Antibody Fv design against ketol-acid reductoisomerase

The target is the C-terminal knotted domain of ketol-acid reductoisomerase (NADP(+)) from Methanosphaerula palustris. The site is a mostly helical, glutamate-rich surface.

Target sequence: TFREETETDLFGEQAVLCGGVTSLIKAGFETLVDAGYAPEMAYLEVLHEMKLIVDMIYEGGFTNMRDSISNTALYGDLTRGPRVIGEDSRIAMEEILEEIQNGEFAREWMLENIVNRPVFTALKRNDEEHLLEEVGAEIRGLMPQF

Starting Fv: VH: QVQLQESGPGLVKPSETLSLTCTVSGFPVNGHIWHWVRQAPGKGLEWLGVIYPSGIADYNTPFTSRLTISVDTSKNQFSLKLSSVTAADTAVYYCARSPPSGFDHWGQGTLVTVSS VL: EIVLTQSPDFQSVTPKEKVTITCRASQSVSRYLHWYQQKPDQSPKLLIKHATTLLSGIPSRFSGSGSGTDFTLTINSLEAEDAATYYCQQNSFGTYTFGQGTKLEIK

Co-folded model of the target and the binder:
Amino acid sequence: TFREETETDLFGEQAVLCGGVTSLIKAGFETLVDAGYAPEMAYLEVLHEMKLIVDMIYEGGFTNMRDSISNTALYGDLTRGPRVIGEDSRIAMEEILEEIQNGEFAREWMLENIVNRPVFTALKRNDEEHLLEEVGAEIRGLMPQF
Amino acid sequence: QVQLQESGPGLVKPSETLSLTCTVSGFPVNGHIWHWVRQAPGKGLEWLGVIYPSGIADYNTPFTSRLTISVDTSKNQFSLKLSSVTAADTAVYYCARSPPSGFDHWGQGTLVTVSS
Amino acid sequence: EIVLTQSPDFQSVTPKEKVTITCRASQSVSRYLHWYQQKPDQSPKLLIKHATTLLSGIPSRFSGSGSGTDFTLTINSLEAEDAATYYCQQNSFGTYTFGQGTKLEIK
């Protein structure tokens, strides 16, 4: 139904496709930089190569992607992935879905718009000013010169 | 194991501002939905307002001009300020969490008396 | 504003009897209706969420039913410890209201 499509579309964008992915990438980037690795290396390892992994999943599912990586990477994938996205993340996803279903997300967004989006604007600015974005812009500018 | 604890003055003079703080342990305050609820002596529960992880707050209609709810992520706390109090504001004040349906965790409550 | 009206306001009951408390919403709240128990000098305790889902640790003698505007909390065999005030509460569309409460006492 239209309601089911709308709810699943919002959930997918918030928890997985946009919100989940960008938060995961930022967390990985920040962890490496905080540990002393070069921001450029962190960017390449965590974000730049994401497309390759997604393309492999798109082409033939998890099986195709996992057949295309080393056994060392596969062992890490299967054993560390659930530690990063575990029970707490699943609970958060369930809560996010109910906020969509019960109208709470819509009300929050309505309230934000009534006051001309100060929180939205601040969050957007913080995201735009993240080191990951600065590093990414620099790397993208260098790559086309070949 | 989430724990919520209200703190603040137990006595407030009429026309002044009632200020309460809820200290949260077990969850980051900026990841959940928090509420203030009060109960006048011998009366029922009254929802006052909510604050969302984004920092946006919403208030029960009678309180929109007097009530402010805010969050302090550095102290893992959220707070209530109710201005221009009268004797009618004497109540036990509770903080609570909703995930998002049902208030599944409550503080122990703190009595605030409005009297000269 | 969604108003929740409970019935009865007060009931004196004998142990082991069945007790029924109703909550009526002024407009539909779908399944987003929850029940609480509050004992004297204690914080409220969530018993049932989404009209029918019993929380972990709550005795099976408690049950909830209903959807939309008419809801019921049932205690199938009352025990002395069930003497308390019971509240319904809704959270449809990000609004929050409580019923006025139903006080149960043991004869």
């Amino acid at each position: 139904t239209f309601r089911e499509e709308t709810e699943t579309d919002l959930f997918g964008e918030q928890a997985v496709l946009c919100g989940g992915v960008t938060s995961l990438i930022k967390a990985g980037f920040e962890t490496l930089v905080d540990a002393g690795y070069a921001p450029e290396m962190a960017y390449l390892e965590v974000l730049h190569e994401m497309k390759l992994i997604v393309d492999m999943i798109y082409e033939g599912g998890f099986t195709n992607m996992r057949d295309s990586i080393s056994n060392t990477a596969l062992y890490g994938d299967l054993t560390r992935g659930p530690r990063v996205i575990g029970e707490d993340s699943r609970i958060a996803m369930e809560e996010i879905l109910e906020e969509i279903q019960n109208g709470e997300f819509a009300r929050e967004w309505m309230l934000e718009n009534i006051v001309n989006r100060p929180v939205f604007t601040a969050l957007k600015r913080n995201d735009e000013e993240h080191l990951l974005e600065e590093v990414g812009a620099e790397i993208r500018g260098l790559m086309p010169q070949f | 194991q989430v724990q919520l604890q209200e703190s603040g003055p137990g006595l407030v003079k009429p026309s002044e501002t009632l200020s309460l703080t809820c200290t949260v342990s077990g969850f980051p305050v900026n990841g959940h939905i928090w509420h203030w609820v009060r109960q006048a002596p011998g009366k029922g529960l009254e929802w006052l307002g909510v604050i969302y992880p984004s920092g946006i707050a919403d208030y029960n209609t009678p309180f929109t001009s007097r009530l402010t709810i805010s969050v302090d992520t550095s102290k893992n706390q959220f707070s209530l300020k109710l201005s221009s109090v009268t004797a009618a504001d004497t109540a036990v004040y509770y903080c609570a969490r909703s995930p998002p349906s049902g208030f599944d965790h409550w503080g122990q409550g703190t009595l605030v008396t409005v009297s000269s | 504003e969604i108003v929740l009206t409970q019935s009865p306001d007060f009931q004196s009951v004998t142990p082991k009897e069945k007790v029924t408390i109703t909550c009526r919403a002024s407009q539909s709240v779908s399944r987003y209706l929850h029940w609480y128990q509050q004992k004297p000098d204690q914080s409220p305790k969530l018993l049932i969420k989404h009209a029918t889902t019993l929380l972990s640790g709550i005795p099976s003698r408690f049950s909830g039913s209903g959807s939309g505007t008419d809801f019921t909390l049932t205690i199938n065999s009352l025990e002395a410890e069930d003497a308390a005030t019971y509240y319904c509460q809704q959270n449809s569309f990000g609004t929050y209201t409580f019923g006025q409460g139903t006080k149960l006492e043991i004869k």

Antibody residues are marked HC (heavy chain) or LC (light chain) and numbered sequentially along each chain; unmarked residues belong to the target. The starting Fv contacts residues from Glu95 to Glu112, including the basic Arg107. All structures and binding outcomes here come from computation, not measurement.

1. The first candidate is HC Ile33His/LC Tyr32Trp. HC Ile33 rests against Glu99, and LC Tyr32 against Glu98 and Asn102. Assessed for binding to the target, it is predicted to bind more strongly than the start and becomes the reference, the design on which further changes are made. HC His33 adds a hydrogen bond to Glu104, and LC Trp32 extends to Gln101. A donor among carboxylates and a broader ring could both help.

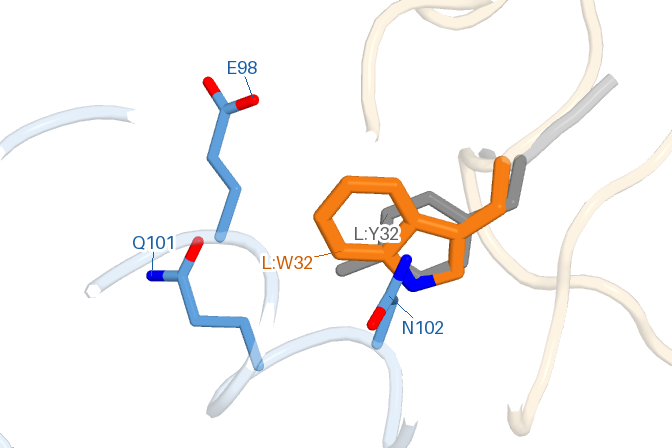
LC Tyr32Trp beside Glu98, Gln101 and Asn102, with the old side chain gray, the new one orange and target residues blue. The close-ups each come from a single predicted structure, whose polar contacts are dashed; the discussion ignores those that don't recur across predictions.

2. Next is HC His33Lys/LC Phe93Glu. HC His33 contacts Glu99 and Glu104; LC Phe93 covers Gly103, Ala106 and Arg107 and hydrogen-bonds to Asn102, backbone to backbone. Predicted binding is about the same, and the reference stays. HC Lys33 forms salt bridges with Glu99 and Glu104, while LC Glu93 keeps only the backbone bond. Better charge pairing may offset the lost packing.

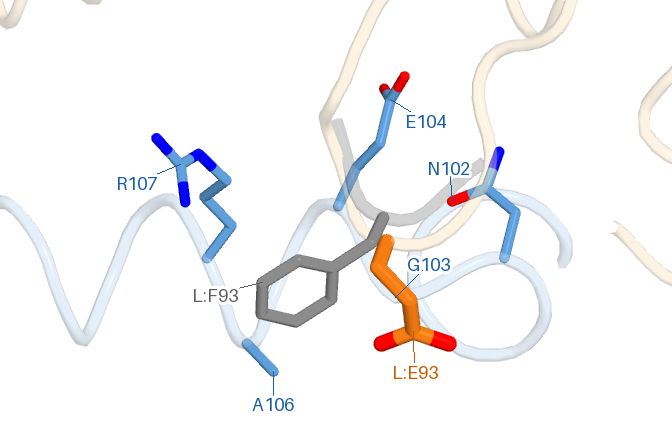
LC Phe93Glu with Asn102, Gly103, Glu104, Ala106 and Arg107.

3. HC Ser54Tyr/HC Asp58Trp replaces a serine hydrogen-bonded to Glu108 and an aspartate that forms a salt bridge with Arg107 and touches Leu111. In a word, the prediction is worse. HC Tyr54 reaches Val119 and Leu123, and HC Trp58 lies against Arg107 and Leu111. The added packing apparently does not repay the lost polar interactions.

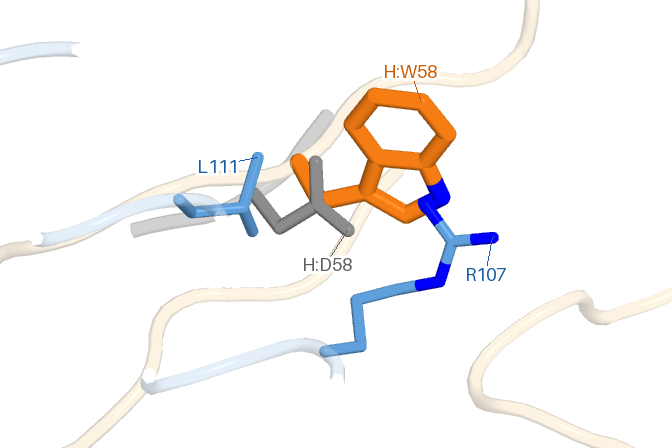
HC Asp58Trp with Arg107 and Leu111.

4. HC Pro100Phe/LC Phe93Ala alters the proline seated on Glu95, Glu98 and Glu99, and the ring over Gly103, Ala106 and Arg107. The candidate is predicted to bind far less strongly than the reference. Its placement on the target is too uncertain to read contacts from. Proline may hold its loop in a shape that fits the helix, although the lost LC ring could also matter.

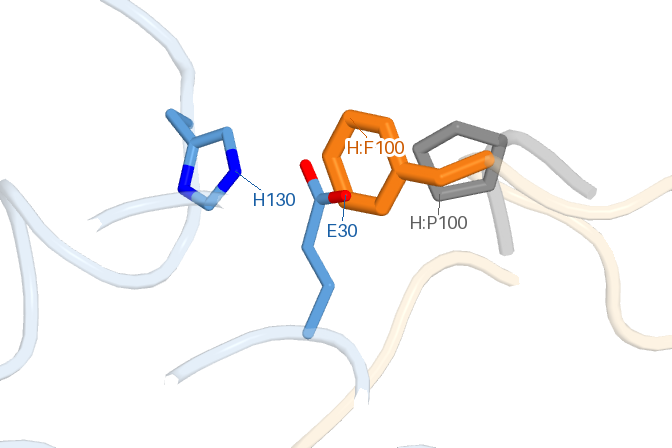
HC Pro100Phe, with the old binder laid onto the new pose and target Glu30 and His130 drawn.

5. In HC Tyr52His/LC Arg31Lys, the outgoing tyrosine lies against Glu104 and Glu108, and the arginine hydrogen-bonds to Gln101. This candidate is a far stronger predicted binder and becomes the reference. HC His52 keeps the same neighbours, LC Lys31 has no lasting contact, HC Ile56 gains Glu108, and HC His33 loses Glu104. These contacts do not explain so large a gain; possibly the smaller polar ring fits better between the glutamates.

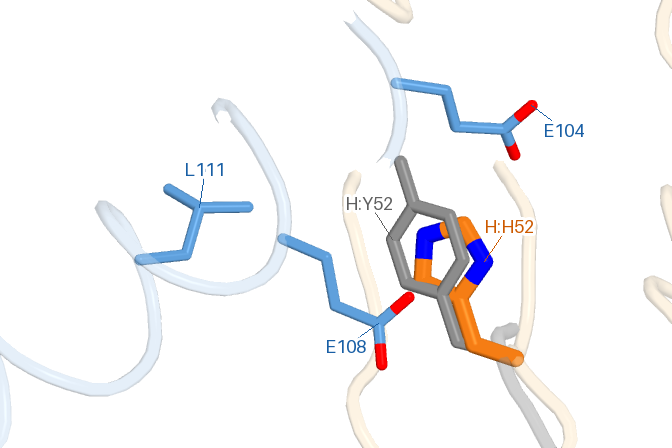
HC Tyr52His with Glu104, Glu108 and Leu111.

6. HC His52Asn/HC Pro100Asn changes the histidine beside Glu104 and Glu108 and the proline on Glu95, Glu98 and Glu99. The prediction, briefly, is far worse. No reliable binding arrangement emerges. A loosened loop is again plausible, but its effect cannot be separated from the loss of the histidine.

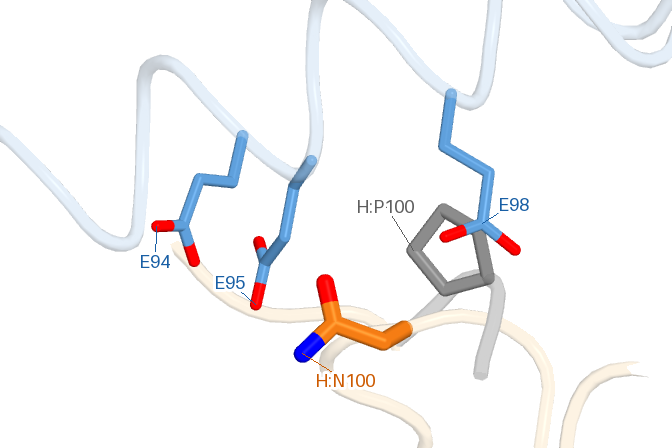
HC Pro100Asn near Glu94, Glu95 and Glu98, with the old binder laid onto the new pose.

7. HC Asp104His/LC Phe93Leu changes an aspartate with no persistent target contact and the ring now lying on Gly103 and Arg107. The candidate is computed to bind about as strongly as the reference, which stays. LC Leu93 keeps the backbone bond to Asn102 but loses the packing. Elsewhere, HC Arg97 gains a salt bridge to Glu95 as HC His32 loses its hydrogen bond there, so gains and losses may cancel.

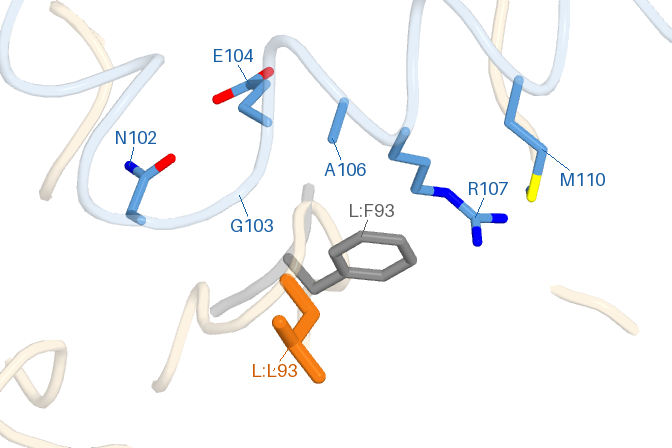
LC Phe93Leu with Asn102, Gly103, Glu104, Ala106, Arg107 and Met110.

8. In HC Gly31Gln/LC Ser92Thr, the glycine has no regular target partner and the serine only grazes Asn102. The candidate is a slightly stronger predicted binder and becomes the reference. HC Gln31 also lacks a steady partner, and LC Thr92 still just brushes Asn102. The contacts leave this small gain unexplained.

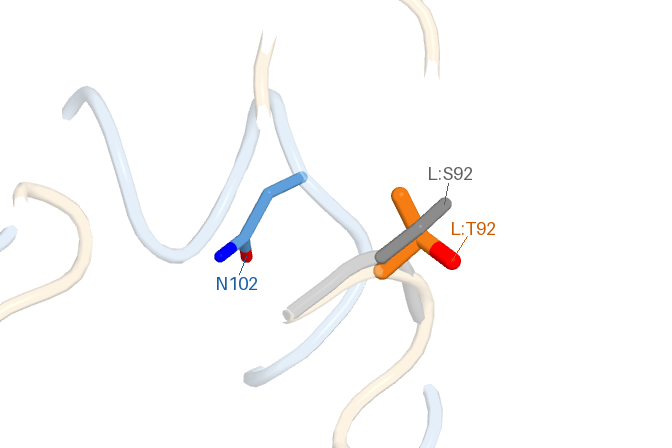
LC Ser92Thr beside Asn102.

9. HC Pro100Ser/LC Trp32Asp changes residues that share Glu98; the proline also meets Glu95 and Glu99, and the tryptophan Gln101 and Asn102. In short, predicted binding is far worse. HC Ser100 hydrogen-bonds to Glu98 but gives up Glu95 and Glu99, while LC Asp32 puts a negative charge near Glu98. Repulsion and lost packing probably outweigh the new hydrogen bonds, including those from HC Ser101.

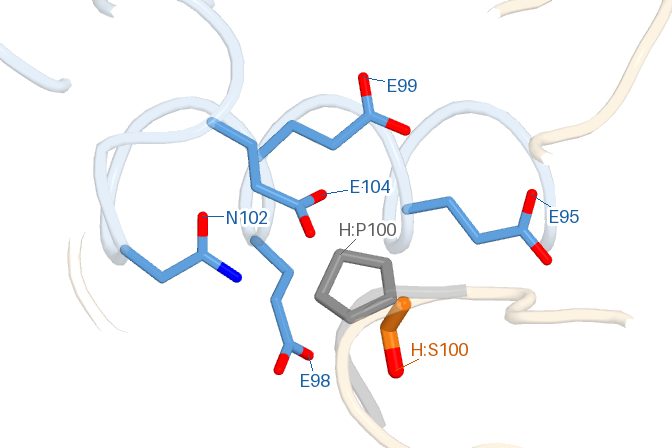
HC Pro100Ser with Glu95, Glu98, Glu99, Asn102 and Glu104.

10. HC His33Asn/LC Trp32Ser replaces the histidine now hydrogen-bonded to Glu99 and the indole spanning Glu98, Gln101 and Asn102. Modelled against the target, the candidate binds far less strongly than the reference. It cannot be positioned with confidence. The smaller side chains may leave too little surface against the helix.

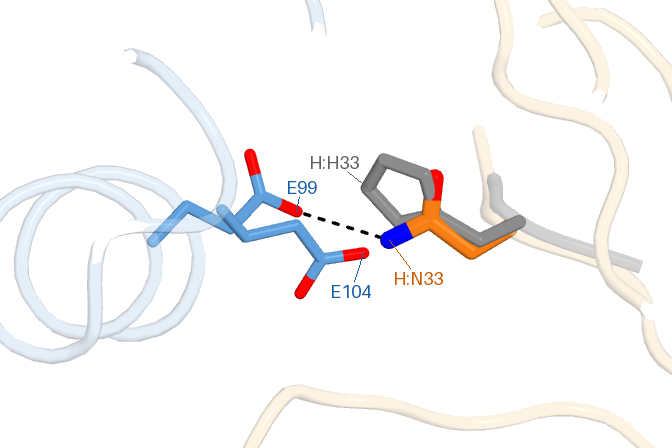
HC His33Asn with Glu99 and Glu104.

11. HC Asp58Lys/LC Thr92Leu changes the aspartate that pairs with Arg107 and touches Leu111, and the threonine at the edge of Asn102. This is a far weaker predicted binder than the reference, with no dependable bound structure. A positive charge facing Arg107 is a likely cause, though the leucine may contribute.

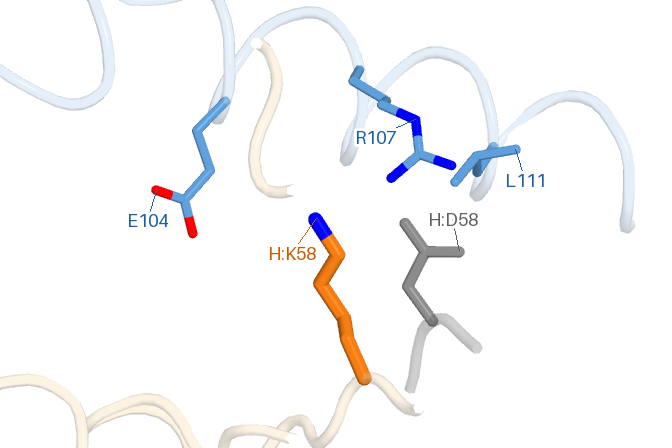
HC Asp58Lys with Glu104, Arg107 and Leu111.

12. HC His33Ser/LC Phe93Gly replaces the histidine on Glu99 and the ring now covering Gly103, Arg107 and Met110. The computed result in one word is worse. HC Ser33 has no stable contact, and LC Gly93 retains only the backbone bond to Asn102. Lost side-chain contact at either position could account for the decline.

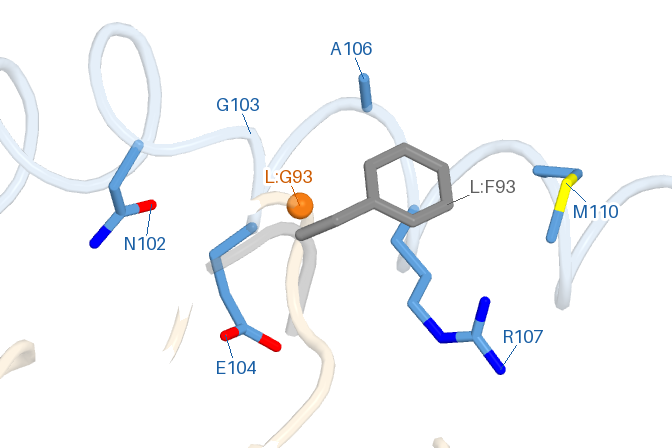
LC Phe93Gly with Asn102, Gly103, Glu104, Ala106, Arg107 and Met110.

13. Next is HC Ser98Gly/HC Ser101Pro. HC Ser98 has no sustained target contact, and HC Ser101 skims Glu98. The candidate is expected to bind less strongly than the reference. Contacts at these positions are much as before, but HC Pro99 leaves Glu95 and LC Asn91 loses its backbone hydrogen bond to Asn102. Glycine and proline alter backbone preferences, so the cost may lie in loop shape.

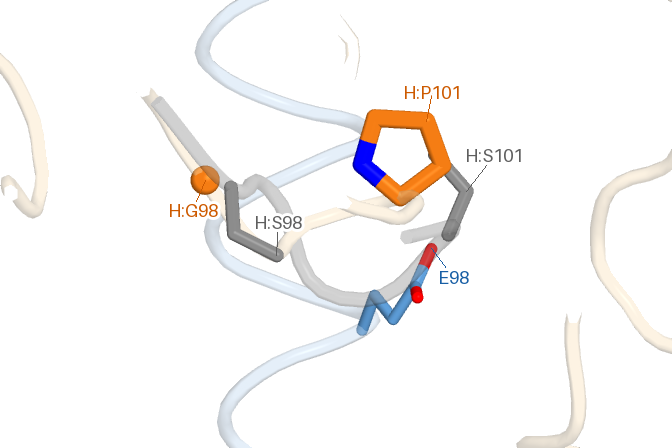
HC Ser98Gly/HC Ser101Pro with Glu98.

14. HC Pro99Gly/HC Pro100Tyr replaces adjacent prolines on Glu95, the second also touching Glu98 and Glu99. The candidate is a far weaker predicted binder than the reference. HC Gly99 hardly reaches Glu95, while HC Tyr100 hydrogen-bonds to Glu94 and, through backbone, to Glu95, but leaves Glu98 and Glu99. The new bonds seem a poor trade for a rigid, closely fitting loop.

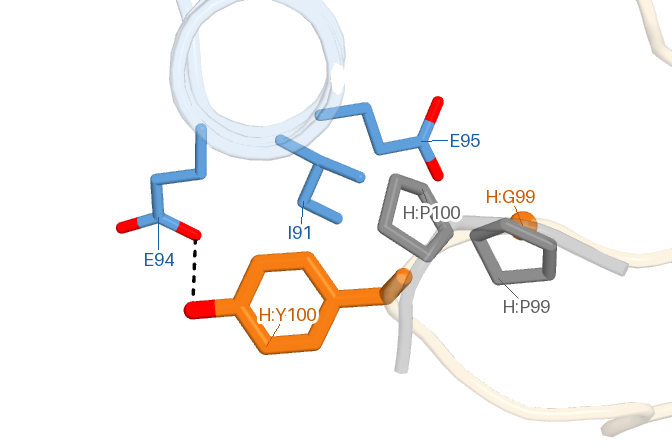
HC Pro99Gly/HC Pro100Tyr near Ile91, Glu94 and Glu95, with the old binder laid onto the new pose.

The best design overall is candidate 8, predicted to bind far more strongly than the start, with a confidently modelled interface. It carries HC Gly31Gln/Ile33His/Tyr52His and LC Arg31Lys/Tyr32Trp/Ser92Thr.

Final Fv: VH: QVQLQESGPGLVKPSETLSLTCTVSGFPVNQHHWHWVRQAPGKGLEWLGVIHPSGIADYNTPFTSRLTISVDTSKNQFSLKLSSVTAADTAVYYCARSPPSGFDHWGQGTLVTVSS VL: EIVLTQSPDFQSVTPKEKVTITCRASQSVSKWLHWYQQKPDQSPKLLIKHATTLLSGIPSRFSGSGSGTDFTLTINSLEAEDAATYYCQQNTFGTYTFGQGTKLEIK

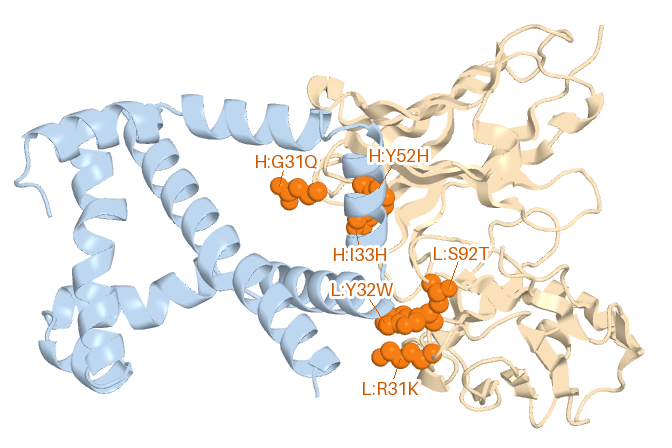
The final complex, with the target pale blue, the binder pale orange and side chains that differ from the start as orange spheres.

Because every candidate pairs its changes, preferences at single positions remain inferences. The predictions favor hydrogen-bond donors facing the glutamates: HC His32 at Glu95, HC His33 at Glu99, HC Ser54 at Glu108, LC His50 at Glu98 and LC Tyr96 at Glu104. Lysine also appears tolerated at HC 33. They favor a compact histidine at HC 52, a broad aromatic at LC 32, an acid at HC 58 opposite Arg107, and HC Pro99 and HC Pro100 against the helix. LC 93 bonds to Asn102 through its backbone and appears to accept glutamate or leucine as well as phenylalanine, whereas candidates with alanine or glycine there fare worse.

The predictions argue against small or acidic residues at LC 32, short ones at HC 33, loss of the acid at HC 58, and reshaping the loop around HC Pro100. Every candidate that replaces that proline is predicted to bind far more weakly.